# Designing a minibinder against RlpA

The target is the probable endolytic peptidoglycan transglycosylase RlpA from Vulgatibacter.

Target sequence: MRMVLPLLLLSLGACATAPKPGGRPGGEPTPRTTGGPKETAPRDGTEVGMASFYARSLEGRKTASGERYDGAAATCAHRTHRFGTWLRVTRLENGKAVSCRVNDRGPFSKGRVIDLSRSLAHELGFVSKGVTKVRVEPR

Starting binder: QNFSDEERKRFADKSIGFLNSIKHDLAGGDADPELMIDALEAQIRIMKRYQGDNEELAAAIKEAEDMIEYAKQ

Predicted complex (target, then binder):
């Protein structure tokens, strides 16, 4: 299915989506109405940038969450998402997507937005390339 | 602040993990010094609140300070 994204819609509807009071995320996210009227802007919390993955030598090292890095687990590093947040990561080149749970901080680079476990990089098919362009969004 | 020894140790473990994340990005060669310095300074501020007489936190603070000096070169 092709999704056609309208370039710009001026909101003629009188019903602006009211922002809900933010509860702290705990467990599975609930659907939320994000407040932007512009459909050409990325959805709230959506990022596009480069992904990389952990070097094998980092296996078992402590992450910023206190967990140890496990290359077989579905985990990732992100600068700002709370630990335990599930993100959907879509490789733009091939459309494949994975889910990862944030358990680490970084990358501290203007160009990279996420680092994935090695198993997720294998699943997206970019281990040999080392980096790939992705879209990252809350799941 | 009056943290227990267990709370300080748990935070020291997280601080070590944070520094590992910084070292990983330094090794990658595309680190942004401004982002790293900002993150290190924020972590140092929190580590000092937990520090007390915890030797692991003292060492982590010194390492973070050394990383900041390296990033400024």
């Amino acid at each position: 299915m092709r999704m056609v994204l309208p370039l710009l819609l001026l909101s003629l509807g009188a019903c602006a989506t009211a922002p809900k009071p933010g509860g702290r995320p705990g467990g599975e996210p609930t659907p939320r109405t994000t407040g932007g009227p512009k459909e050409t802007a990325p959805r709230d919390g959506t990022e596009v940038g480069m992904a990389s993955f952990y070097a094998r030598s980092l296996e078992g090292r402590k992450t910023a969450s206190g967990e140890r890095y496990d290359g077989a687990a579905a985990t990732c590093a992100h600068r700002t998402h709370r630990f335990g947040t599930w993100l959907r990561v879509t490789r733009l080149e091939n459309g494949k997507a994975v889910s990862c749970r944030v358990n680490d901080r970084g990358p501290f680079s203007k160009g990279r937005v996420i680092d994935l476990s090695r198993s997720l990089a294998h699943e997206l098919g970019f281990v040999s390339k080392g980096v790939t362009k992705v879209r990252v969004e809350p799941r | 602040q009056n943290f227990s020894d267990e709370e300080r140790k748990r935070f020291a473990d997280k601080s070590i993990g944070f520094l590992n994340s910084i070292k990983h990005d330094l090794a990658g060669g595309d680190a942004d010094p401004e982002l790293m310095i900002d993150a290190l300074e924020a972590q140092i501020r929190i580590m000092k609140r937990y520090q007390g007489d915890n030797e692991e936190l003292a060492a982590a603070i010194k390492e973070a300070e050394d990383m900041i000096e390296y990033a400024k070169q």

Every structure and binding outcome here is a computed prediction, not a laboratory measurement.

Candidate 1. Q: Binder I16 grazes target K62, D30 bonds to target S109 and R112, and L35 rests against target R79, F108 and S109. With I16T, D30V and L35N, does predicted affinity rise or fall? A: It falls, so the starting design remains the running best. The binder docks differently: T16 meets target R61, while V30 and N35 find no stable partner. Losing both a salt bridge and a hydrophobic contact probably hurts, though the effects cannot be separated.

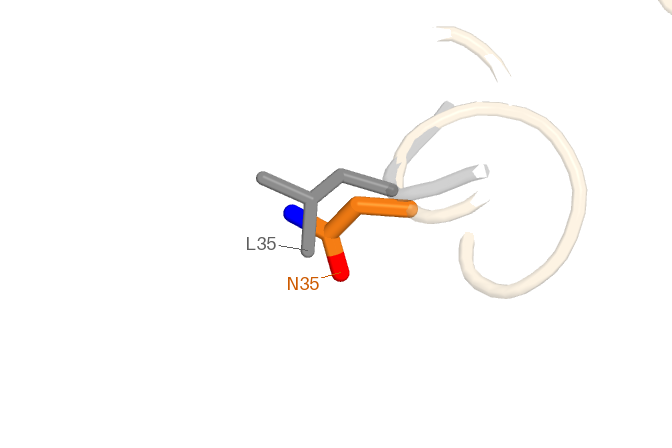
L35N, with the old side chain gray and the new one orange; target residues, blue in close-ups, are too distant to appear here. Dashes in these pictures mark polar contacts in a single prediction; only those that persist from model to model count as bonds in the text.

Candidate 2. Q: Binder N20 hydrogen-bonds to the backbone of target K62, while L35 and A39 both touch target F108. Do N20Q, L35Q and A39K leave predicted binding intact? A: No, they impair it severely. No reliable bound arrangement emerges. Polar groups may suit F108's aromatic ring poorly, but any of the three substitutions could be responsible.

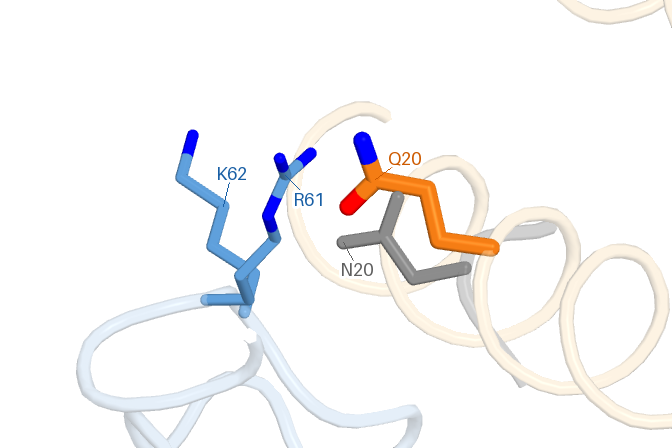
N20Q, overlaid on the earlier pose beside target R61 and K62.

Candidate 3. Q: Binder S21, in the first helix, hydrogen-bonds to target D104. Is the S21R variant predicted to hold on as well as the running best? A: Yes, and even better, so S21R is carried forward. In a shifted pose, R21 lies along target R105, G106 and F108, hydrogen-bonds to the R105 backbone and forms a salt bridge with D115. Arginine's reach and charge apparently outweigh its closeness to the target's positive R112.

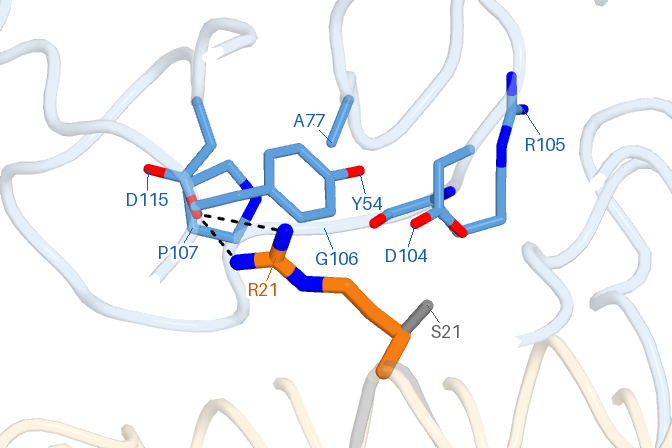
S21R among target residues including D104, R105, G106 and D115.

Candidate 4. Q: Binder A27 and I46 have no lasting target contacts, while L35 touches target R79, F108 and S109. Does the variant with A27G, L35E and I46M gain or lose predicted affinity? A: It loses affinity. E35 only skims R79 and F108, M46 brushes target L9, and G27 stays unengaged. Binder D30 gains a backbone hydrogen bond with target K110, but leucine's lost packing may matter more. Glycine could also loosen the first helix.

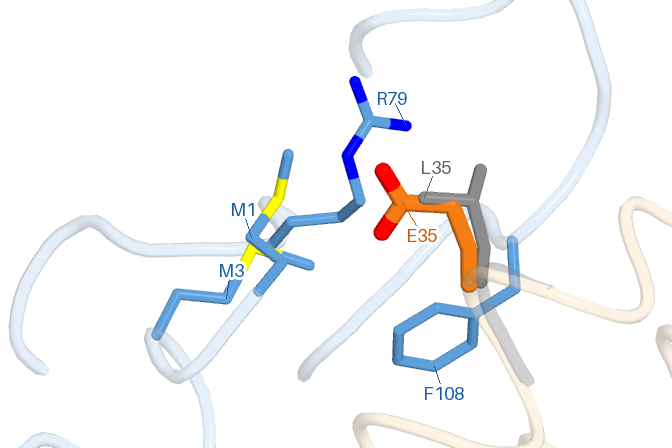
L35E near target M1, M3, R79 and F108.

Candidate 5. Q: Binder M67, in the third helix, has no consistent target partner. Does M67L leave predicted binding intact? A: Yes, and it improves it, so M67L joins the running best. L67 has no consistent partner in this model either, and binder L35 loses contact with target S109 as the pose shifts. The contacts do not explain the gain.

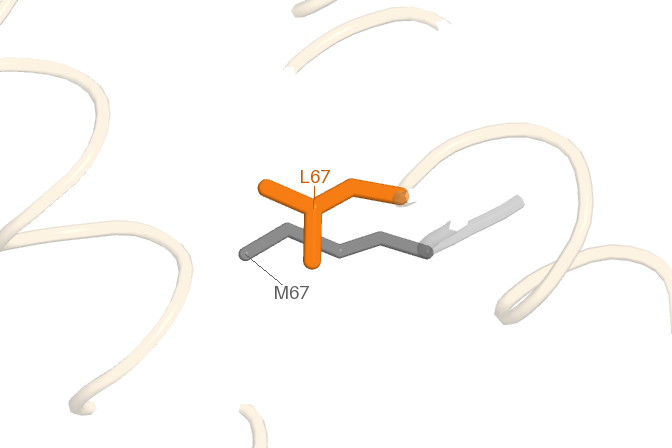
M67L, with no target residue close enough to draw.

Candidate 6. Q: Binder F18 leans on target F108, while F11 and A71 make no regular target contact. With F11E, F18L and A71L, is the binder predicted to hold on as well as before? A: Yes, and better still; all three are kept. L18 touches target A64, R105 and F108, while E11 and L71 remain unengaged. Binder K14 gains contact with A64, and D25 and M36 with F108, although D25 loses its salt bridge to target R112 and D32 its contact with S109. Leucine may let the helix settle more snugly, but its contribution is not isolated.

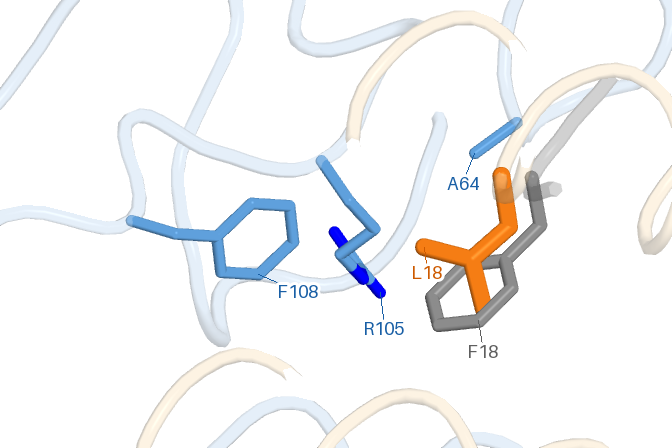
F18L beside target A64, R105 and F108.

Candidate 7. Q: Binder L19 and I46 lack stable target contacts, while L35 sits against target R79, F108 and S109. Do L19I, L35K and I46V raise or lower predicted affinity? A: They lower it. I19 and V46 remain unengaged, and K35 keeps only R79, placing two positive charges together. Binder D30 trades its salt bridge with target R112 for a backbone bond to K110. Repulsion and lost packing against F108 are plausible causes, though the other substitutions may contribute.

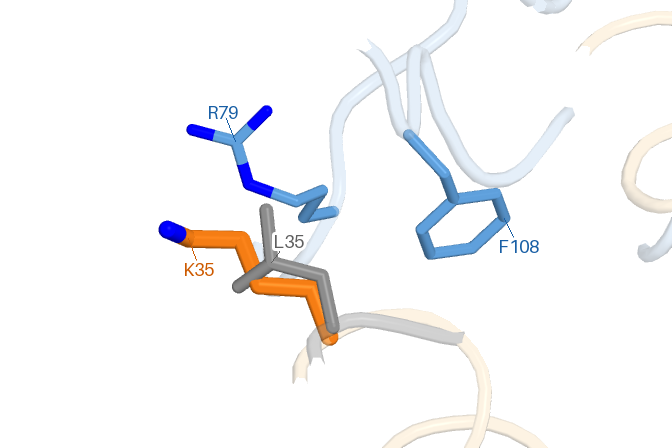
L35K near target R79 and F108.

Candidate 8. Q: Binder L18 touches target A64, R105 and F108, and Y70 touches target L9. Do L18V and Y70I leave predicted binding intact? A: No, they greatly impair it. V18 retains only A64, I70 has no lasting partner, and binder D25 slips off F108, although D32 regains target S109. Valine may be too short to span the site, and it favors helices less than leucine does, but this pair cannot settle the cause.

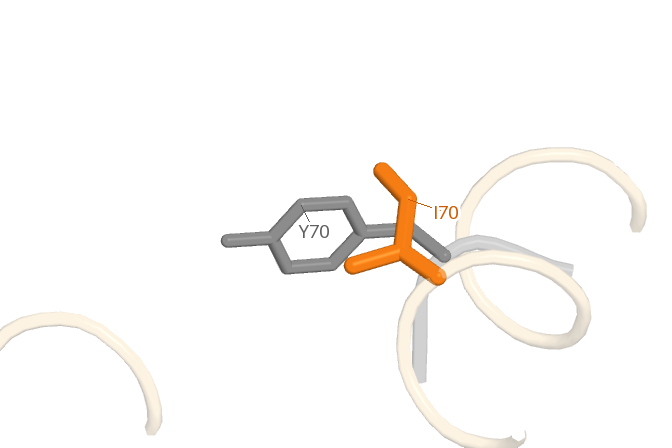
Y70I, with no target residue within drawing distance.

Candidate 9. Q: Binder H24 rests against target L58, while Q43 has no regular partner. Is the variant with H24V and Q43K expected to hold on as well as before? A: Yes, and more tightly; both are carried forward. V24 only grazes L58, and K43 makes no stable contact. As the pose shifts, binder D25 leaves its packing against target F108 but recovers its R112 salt bridge, D32 meets target S109, and Y70 meets target L7. The benefit may therefore be indirect, and neither substitution can take sole credit.

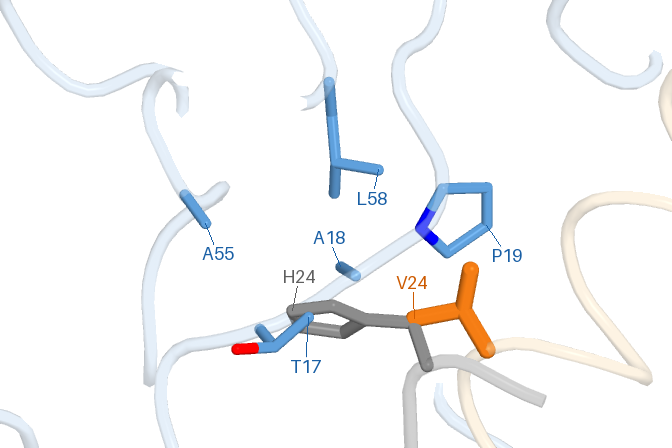
H24V near target residues including A55 and L58.

Candidate 10. Q: Binder G17 lightly touches target K62, T63 and A64. Does G17D gain or lose predicted affinity? A: It loses a great deal. D17 contacts A64 and forms a salt bridge with K62, while binder D13 loses its own hold on that lysine. Binder R21 gains bonds to target Y54 and D104, yet these do not compensate. The helix probably passes too close to this target loop to fit aspartate without shifting.

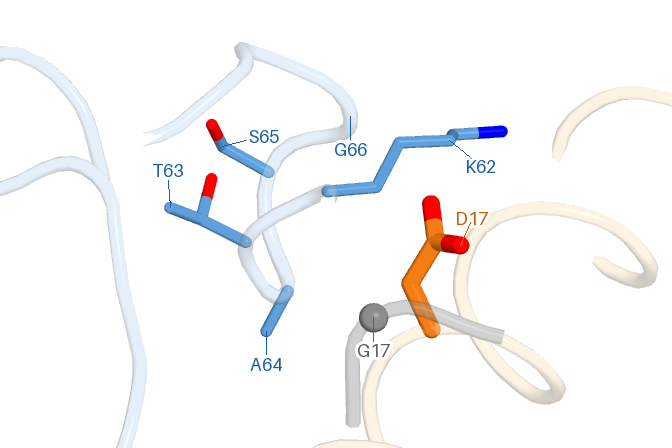
G17D against the target loop from K62 to G66.

Candidate 11. Q: Binder D13 lies against target K62 and forms a salt bridge with it. Does D13Y leave predicted binding intact? A: No, it impairs it badly. Y13 still touches K62 but cannot pair with its charge. Binder I16 also loses K62, and D25 loses its salt bridge to target R112. The acid at position 13 seems to help hold the whole helix in place.

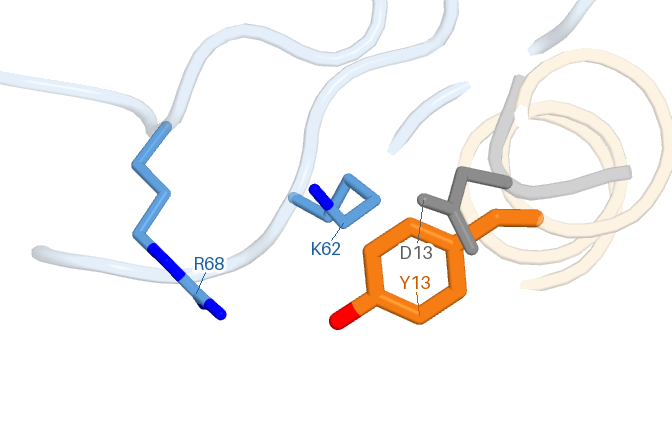
D13Y near target K62 and R68.

Candidate 12. Q: Binder L26 contacts target L10. Is L26F predicted to hold on as well as the running best? A: No, it holds on less well. F26 has no lasting partner, and binder Y70 loses target L7. The rigid ring may fit this leucine-rich stretch of the target less well than leucine does.

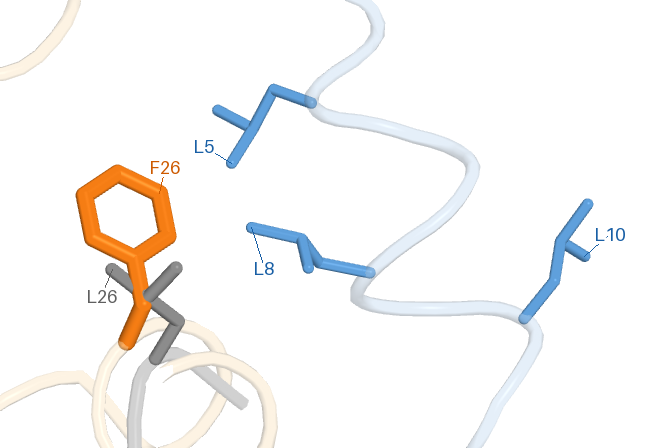
L26F near target L5, L8 and L10.

Candidate 13. Q: Binder M36, in the second helix, touches target F108. Does M36D raise or lower predicted affinity? A: It lowers it sharply. The complex can no longer be modelled reliably, so new contacts are unknown. A short, charged side chain is probably a poor replacement for methionine's hydrophobic cover over the ring.

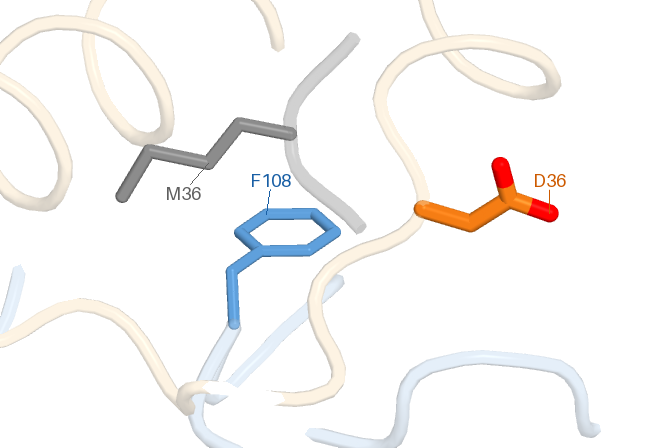
M36D, overlaid on the earlier pose beside target F108.

Candidate 14. Q: Binder Y70 touches target L7. Does Y70G leave predicted binding intact? A: Yes, essentially untouched, and the running best stands. G70 has no target partner, so the tyrosine contact appears dispensable. This makes L18V the likelier source of candidate 8's loss, though isoleucine need not behave like glycine.

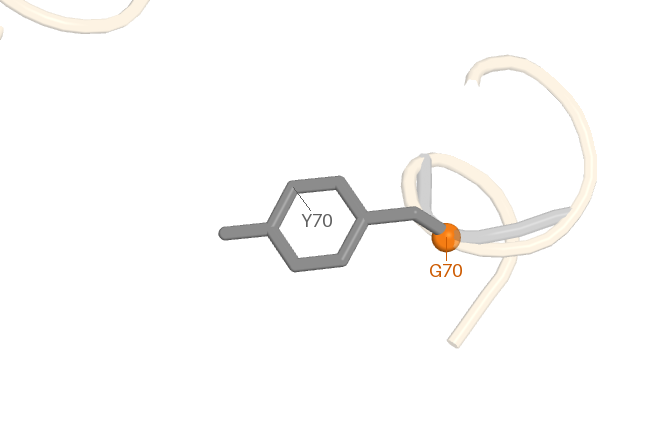
Y70G, with no target residue near enough to show.

Candidate 15. Q: Binder E63, in the third helix, has no consistent target contact. Is E63T expected to hold on as well as before? A: Yes, about as well, and it is not adopted. T63 is likewise unengaged. Binder Y70 loses target L7 as the pose shifts, again suggesting that this contact matters little.

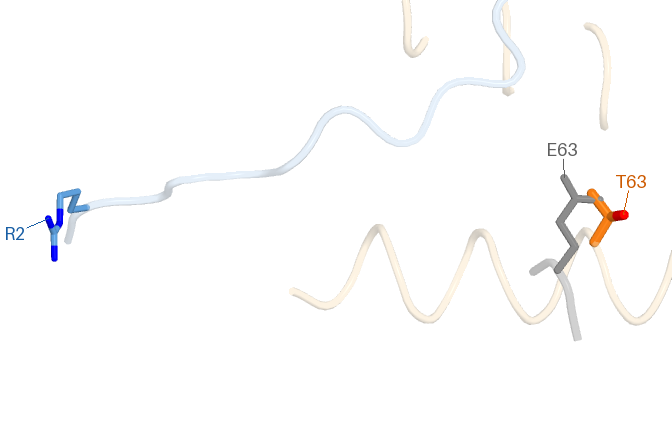
E63T near target R2.

Candidate 16. Q: Binder A27 brushes target L10 and A14. Does A27E gain or lose predicted affinity? A: Neither; affinity is roughly conserved, and the running best is unchanged. E27 finds no stable partner, and binder Y70 again leaves target L7. These peripheral contacts seem to contribute little.

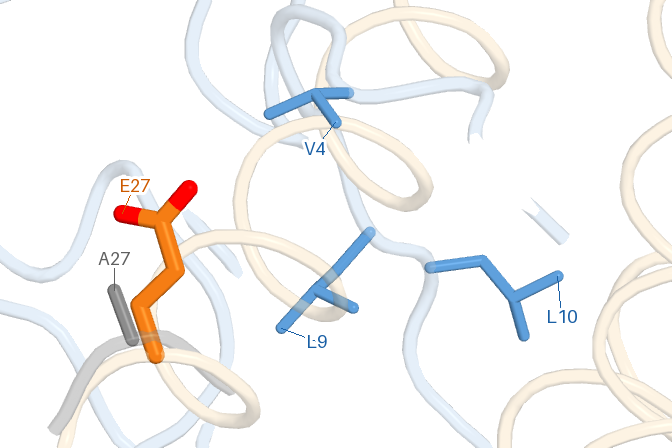
A27E near target V4, L9 and L10.

The overall best is candidate 9, carrying F11E, F18L, S21R, H24V, Q43K, M67L and A71L. It is predicted to bind far better than the starting design, and its interface is modelled with confidence.

Final binder: QNFSDEERKREADKSIGLLNRIKVDLAGGDADPELMIDALEAKIRIMKRYQGDNEELAAAIKEAEDLIEYLKQ

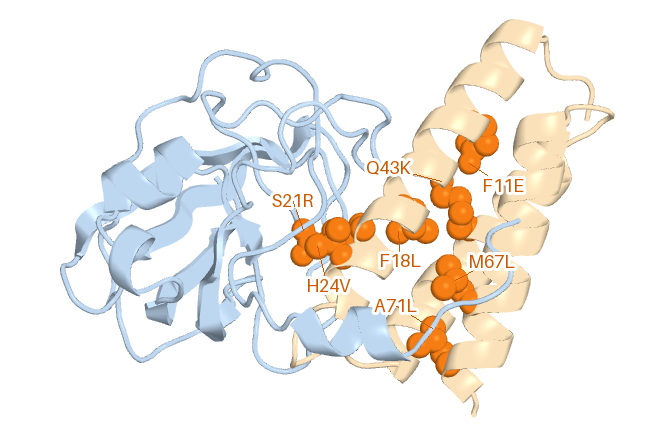
The final complex, with the target pale blue, the binder pale orange and the substituted side chains as orange spheres.

The predictions favor a binder that surrounds target F108 with nonpolar side chains: L18, I22, L35, M36 and A39. Aspartate at 36 is strongly disfavored. Every variant with a polar or charged residue at 35 fares worse, as does the one with valine at 18, although all carry other substitutions too.

Around that patch, the predictions favor matched charges: binder R21 reaching target D115, and binder D13 pairing with target K62. The best design also holds target R112 with D25 and D30, and bonds to the target backbone through N20, R21, D25 and D32. Position 17 appears to need glycine's small size, with aspartate the only alternative tested, and position 26 prefers leucine to phenylalanine. Binder positions 27, 63 and 70 look more forgiving. Above all, the predictions argue against uncovering F108 or adding a salt bridge that displaces an existing one.